# A minibinder against an HTH araC/xylS-type domain-containing protein

The target is an HTH araC/xylS-type domain-containing protein from Dactylosporangium.

Target sequence: MRLAPLRMADPVHRRLIGVLADQVVALPDAPLQLPAPLDPRAVALATILQDDPGDTSSVSVLAHRVGASRRSLERVFRTDTGMTVGQWRRRLRMLEALRLLAAGMTATAAGARVGYATPSAFGAAFRAELGATPAHWFSQ

Starting binder sequence: SNEEDNIIKGMEKIFGLSKSEAEIEFDKIISILAEVFIKNKGKSEEEVHKILRSTAKQQLIEIARRQ

All structures and outcomes described here are computed predictions, and none has been measured.

## Contacts with the target's helices and C-terminal end

The first variant changes binder glutamate 3 to isoleucine and arginine 53 to glutamine. Glu3 rests against the target's Ile17, while Arg53 hydrogen-bonds to the backbone of its last residue, Gln140. According to the prediction, the pair makes the binder worse at holding the target, so the starting design remains the incumbent, the design on which the next variant is built.

Ile3 still meets Ile17, but Gln53 only grazes the target's Val19 and Gln23. Nearby, binder Lys57 loses contacts with the target's Gln23 and Phe138. A shorter reach from position 53 may explain the decline, although neither substitution is tested alone.

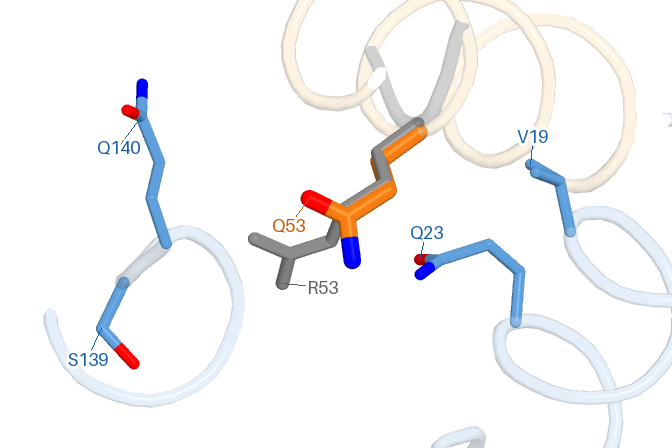
Arginine 53 to glutamine, with the old side chain in gray, the new one in orange and target residues Val19, Gln23, Ser139 and Gln140 in blue. Throughout, dashed lines are the polar contacts of just the one model drawn; the discussion ignores those that don't recur across predictions.

Next, binder aspartate 27 changes to serine and lysine 57 to leucine. Asp27 has no lasting target contact, whereas Lys57 lies against the target's Trp137 and Phe138 and hydrogen-bonds to Gln23 and the Trp137 backbone. Versus the incumbent, this variant is predicted to bind about equally well, and it is set aside. Ser27 stays out of contact, and Leu57 settles against the target's Ala102 and Phe138. Nonpolar contact plausibly compensates for the lost hydrogen bonds.

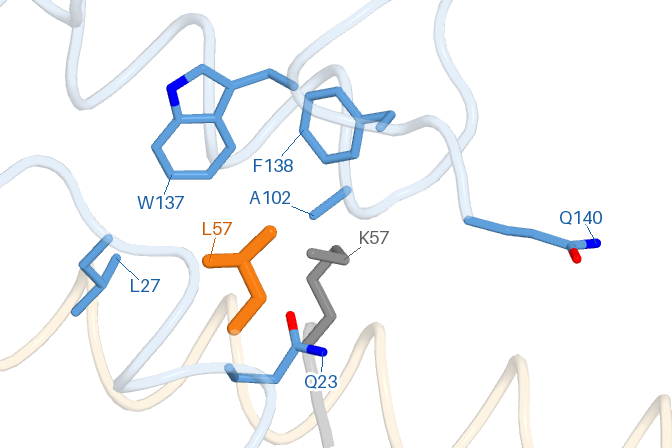
Lysine 57 to leucine, with target residues Gln23, Ala102, Trp137 and Phe138.

Changing binder methionine 11 to valine and phenylalanine 37 to leucine shrinks two hydrophobic side chains. Met11 brushes the target's Val24, and Phe37 leans on its Val12. These substitutions would seem to leave predicted affinity about where it was, and neither is kept. Val11 still brushes Val24, Leu37 meets the target's Leu16 instead, and some contacts from the binder's third helix disappear. An aromatic ring appears dispensable at position 37.

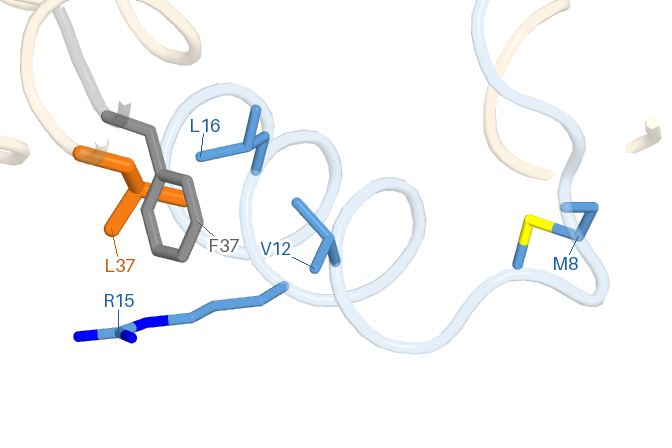
Phenylalanine 37 to leucine, with target residues Met8, Val12, Arg15 and Leu16.

Another variant takes binder glutamate 23 to glutamine and leucine 60 to alanine. Glu23 has no regular partner, while Leu60 sits among the target's Leu20, Gln23 and Val24. Predicted affinity goes down sharply, and the incumbent stands. The binder can no longer be placed reliably on the target, so its new contacts are unknown. The likeliest cause is that alanine's methyl group cannot fill the largely hydrophobic site that leucine occupies, though the accompanying substitution may contribute.

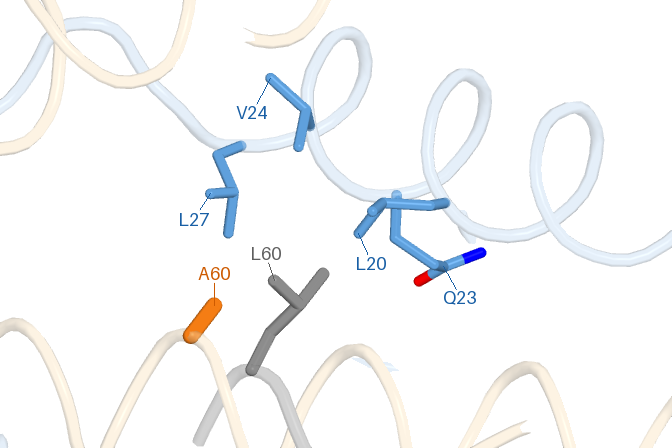
Leucine 60 to alanine, with target residues Leu20, Gln23, Val24 and Leu27.

Binder glutamate 4 to phenylalanine comes with glycine 16 to serine. Glu4 hydrogen-bonds to the target's His13 and touches its Ile17; Gly16, in a loop, skims the target's Gln33. The takeaway is that modelled binding holds steady, and the pair is dropped. Phe4 finds no stable partner, while Ser16 forms a hydrogen bond to Gln33. The loss and gain may cancel, or both may count for little, as is common when polar groups can bond to water instead.

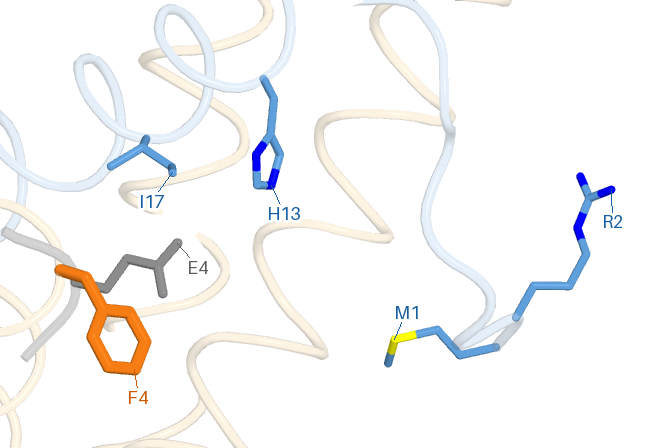
Glutamate 4 to phenylalanine, with target residues Met1, Arg2, His13 and Ile17.

In the binder's second helix, alanine 34 changes to methionine and isoleucine 38 to valine. Both original residues touch the target's Met8. Relative to the incumbent, the pair does not appreciably alter the predicted association and is not retained. Met34 reaches the target's Val12 and Leu16, while the shorter Val38 falls out of contact. One hydrophobic contact surface seems to have been traded for another of similar worth.

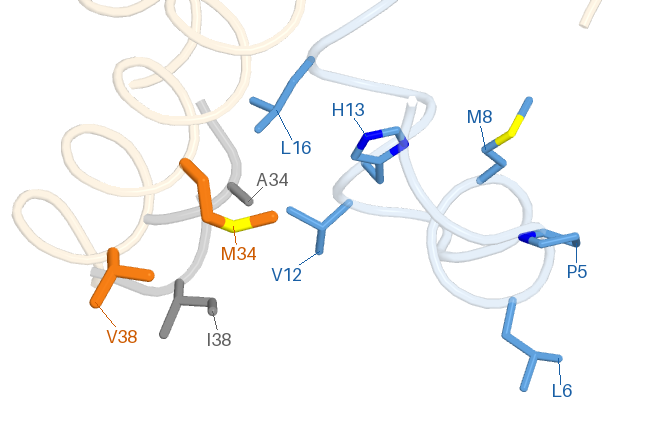
Alanine 34 to methionine and isoleucine 38 to valine, with target residues Met8, Val12, His13 and Leu16.

Binder glutamate 4 to lysine is then paired with alanine 56 to isoleucine. Glu4 engages the target's His13 and Ile17, and Ala56 its Gln23. According to the prediction, the binder is no better or worse at holding the target, so the starting design stays. Lys4 only skims Ile17. Ile56 spreads across the target's Val19, Leu20 and Gln23, but binder Leu60 loses touch with Leu20 and Gln23. The larger residue apparently takes over surface that its neighbour already covers.

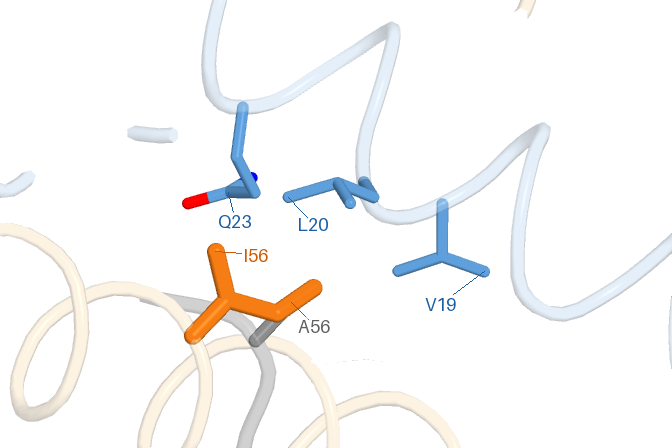
Alanine 56 to isoleucine, with target residues Val19, Leu20 and Gln23.

## The target's Val24 to Asp29 segment and Leu95 to Ala102 surface

In the binder's first helix, isoleucine 7 changes to alanine and glycine 10 to lysine. Ile7 lies against the target's Leu20 and Ala21, and Gly10 scarcely reaches its Val24. Versus the incumbent, this variant is predicted to bind far better, and both substitutions are carried forward.

Ala7 now meets Ala21 and Val24. Lys10 lies along the target's Val24 and Leu27, hydrogen-bonds to the backbones of Val24, Val25 and Leu27, and forms a salt bridge with its Asp29. Binder Met11 and Ile14 also gain contact with Val24 and Asp29, respectively. A target helix ends here, exposing backbone carbonyls that suit a positively charged donor. Replacing glycine may also steady the binder's helix, and the smaller Ala7 may allow a closer approach. These contributions cannot be separated.

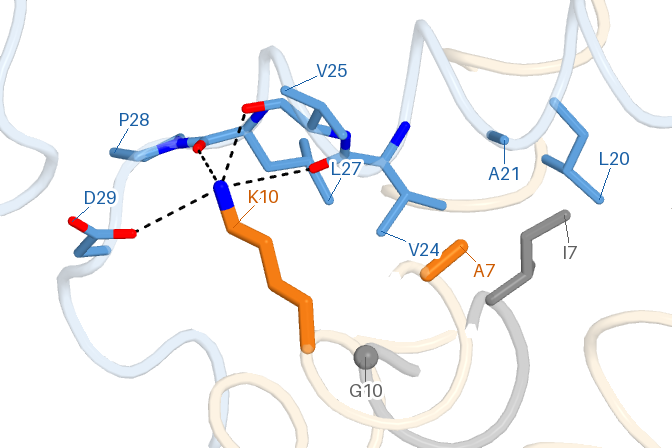
Glycine 10 to lysine and isoleucine 7 to alanine, with target residues Leu20, Ala21, Val24, Val25, Leu27 and Asp29.

On this background, binder lysine 57 to leucine returns alongside arginine 65 to phenylalanine. Lys57 contacts the target's Trp137 and Phe138. Arg65 touches the target's Leu95 and forms a salt bridge with its Glu96, but also lies against its like-charged Arg99. The substitutions would seem to leave predicted affinity higher, and this variant becomes the incumbent.

Leu57 again meets the target's Ala102 and Phe138, and Phe65 rests on Leu95 and Arg99. Binder Glu62 gains a salt bridge to Arg99, while Lys13 takes over from Lys10 in bridging to the target's Asp29. Phenylalanine probably relieves repulsion while preserving contact. The earlier neutral result with Leu57 points toward position 65, but the background and partner substitution differ.

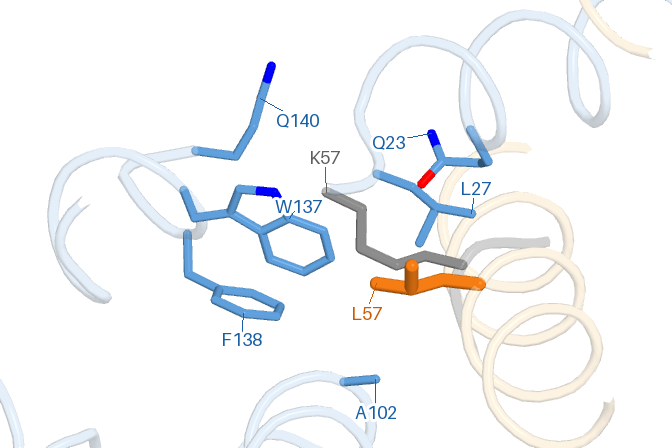
Lysine 57 to leucine, shown among target residues Gln23, Leu27, Ala102, Trp137 and Phe138.

The following variant changes binder lysine 13 to arginine and alanine 64 to methionine. Lys13 pairs with the target's Asp29, and Ala64 nestles against its Leu32 and Leu95. Predicted affinity goes down, and the variant is discarded. Arg13 preserves the salt bridge, and Met64 additionally reaches the target's Leu98. However, binder Phe15 and Leu60 lose the target's Leu27, and Leu57 loses its contact with Ala102. Methionine may be wedging the surfaces apart where alanine lets them close.

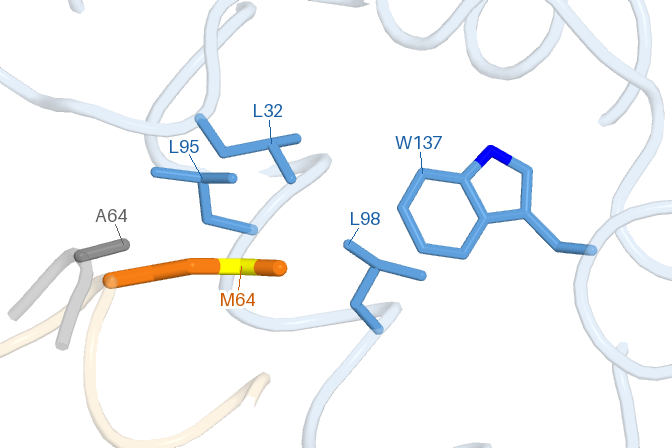
Alanine 64 to methionine, with target residues Leu32, Leu95, Leu98 and Trp137.

## The target's Arg15 and its hydrophobic surfaces

Binder glutamate 45 to aspartate is combined with histidine 49 to asparagine. Glu45 forms a salt bridge with the target's Arg15, and His49 lightly touches its Arg15 and Val19. The takeaway here is that computed binding holds steady, leaving the incumbent in place. Asp45 maintains the bridge, and Asn49 adds a hydrogen bond to Arg15. Competition from water may explain why the extra bond brings no evident benefit.

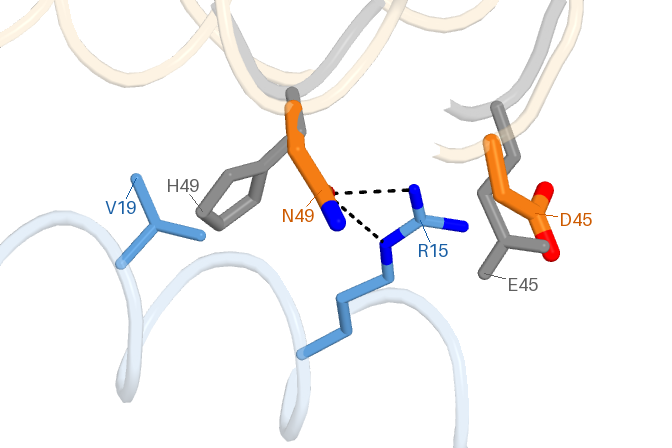
Histidine 49 to asparagine and glutamate 45 to aspartate, with target residues Arg15 and Val19.

Two binder aromatics change next, phenylalanine 26 to asparagine and phenylalanine 65 to tyrosine. Phe26 covers the target's Ile17 and Leu20, and Phe65 its Leu95 and Arg99. Relative to the incumbent, the pair weakens the predicted association, so both phenylalanines stay.

Asn26 retains only a glancing contact with Leu20. Tyr65 keeps its partners and extends to the target's Leu34 and Leu92, while binder Ile14 no longer rests against the target's Leu32. Putting a small polar amide over the nonpolar Ile17 and Leu20 is the more obvious liability, though a cost from the tyrosine hydroxyl cannot be excluded.

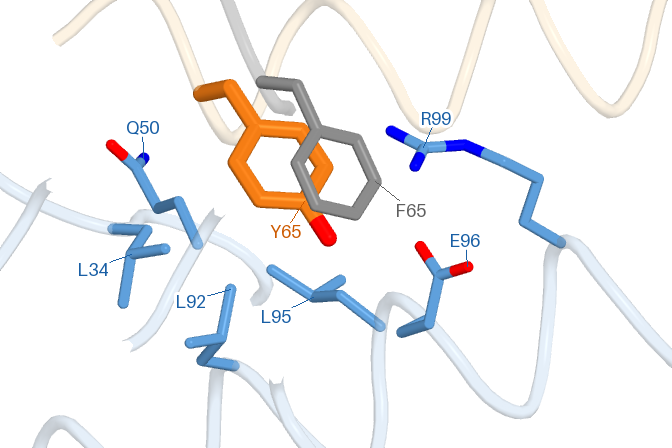
Phenylalanine 65 to tyrosine, with target residues Leu34, Leu92, Leu95 and Arg99.

Binder methionine 11 to asparagine accompanies leucine 57 to methionine. Met11 sits against the target's Val24, and Leu57 against its Ala102 and Phe138. According to the prediction, these changes make the binder worse at holding the target, and neither is adopted. Asn11 hardly reaches Val24, Met57 turns toward the target's Gln23 and Leu27, and binder Ala64 parts from the target's Leu32. Reduced hydrophobic cover at Val24, at Ala102 and Phe138, or at both sites could account for the decline.

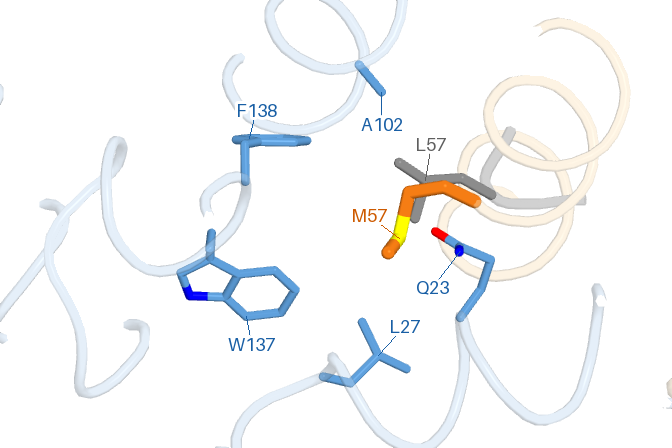
Leucine 57 to methionine, with target residues Gln23, Leu27, Ala102 and Phe138.

## The target's Leu27 to Gln33 loop and the charged contacts

A further variant changes binder lysine 10 to leucine and phenylalanine 15 to tyrosine. Lys10 hydrogen-bonds to the target backbone at Val24, Val25 and Leu27, and Phe15 touches the target's Leu27 and Leu32. Versus the incumbent, the variant is expected to bind about equally well, and it is not taken up.

Leu10 lies against Val24 and Val25 without those hydrogen bonds, and Tyr15 keeps only Leu32. Lysine's polar contacts therefore appear replaceable, and filling the space left by glycine may matter as much. New hydrogen bonds from binder Arg53 and Gln58 to the target's Gln23 and Ala102 backbone, respectively, could also compensate.

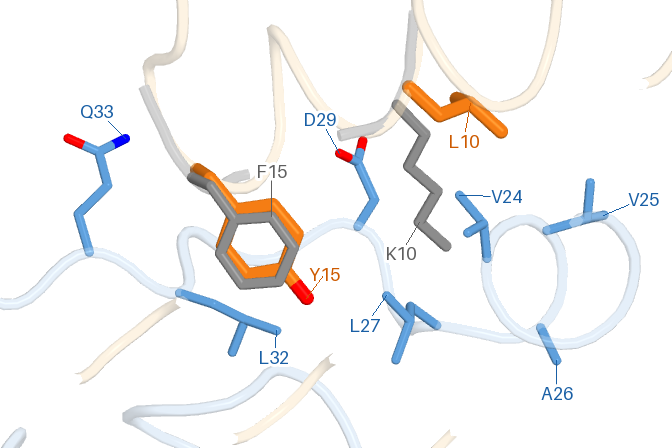
Lysine 10 to leucine and phenylalanine 15 to tyrosine, with target residues Val24, Val25, Leu27, Asp29 and Leu32.

Binder lysine 13 to glutamine is tried with histidine 49 to asparagine. Lys13 bridges to the target's Asp29, and His49 grazes its Arg15 and Val19. The pair would seem to leave modelled affinity where it was, and the incumbent is unchanged. Gln13 makes no lasting contact, and Asn49 again hydrogen-bonds to Arg15. Binder Lys10 resumes its salt bridge with Asp29, which may cushion the loss of the neighbouring charge.

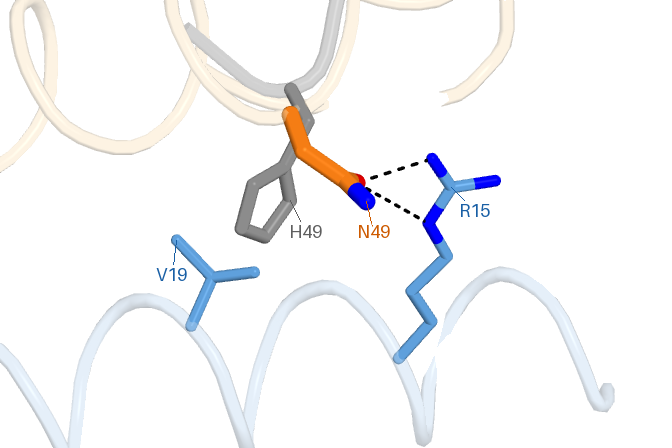
Histidine 49 to asparagine, with target residues Arg15 and Val19.

Binder lysine 13 to arginine also appears with glutamate 45 to alanine. The original residues form salt bridges with the target's Asp29 and Arg15, respectively. Predicted affinity stays about the same, and neither substitution is kept. Arg13 holds on to Asp29, while Ala45 only brushes Arg15, suggesting that the bridge to Arg15 contributes little. The tolerance of Arg13 here also makes Met64 the likelier cause of the earlier decline when those two were paired.

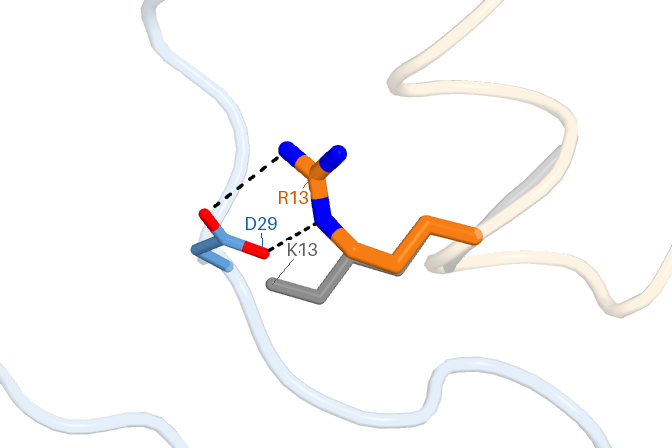
Lysine 13 to arginine, with target residue Asp29.

## The interface as a whole

The best design overall carries isoleucine 7 to alanine, glycine 10 to lysine, lysine 57 to leucine and arginine 65 to phenylalanine. It is predicted to bind far better than the starting design, with a confidently modelled interface.

Final binder sequence: SNEEDNAIKKMEKIFGLSKSEAEIEFDKIISILAEVFIKNKGKSEEEVHKILRSTALQQLIEIAFRQ

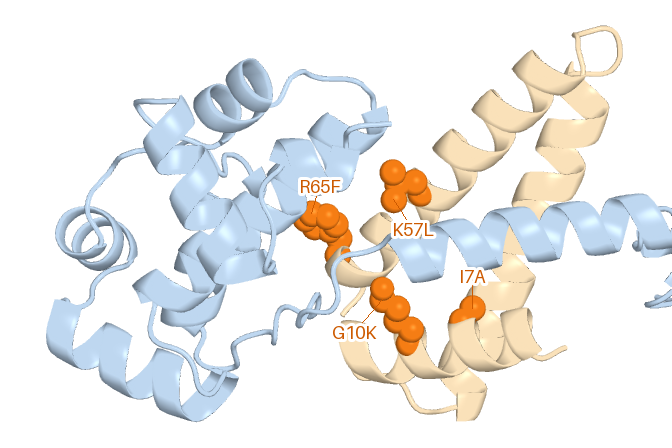
The whole final complex, with the target in pale blue, the binder in pale orange and the side chains that differ from the start as orange spheres.

The predictions favor hydrophobic cover along the target helix bearing Ile17, Leu20 and Val24, supplied by binder residues including Leu60, Phe26 and Met11. Near the end of that helix, they favor a small residue at binder position 7 together with a substantial side chain at position 10, where lysine serves and leucine appears tolerated. Facing the target's Leu95, Arg99, Ala102 and Phe138, they prefer the nonpolar combination of Leu57 and Phe65 to positive charges.

Polar contacts at binder positions 4, 13, 45 and 49 appear more negotiable. On the evidence of paired substitutions, the predictions argue against shrinking Leu60 above all, and also against asparagine at position 11 or 26, methionine at 57 or 64, and glutamine in place of Arg53. They favor side chains that cover the target's nonpolar surface without displacing their neighbours.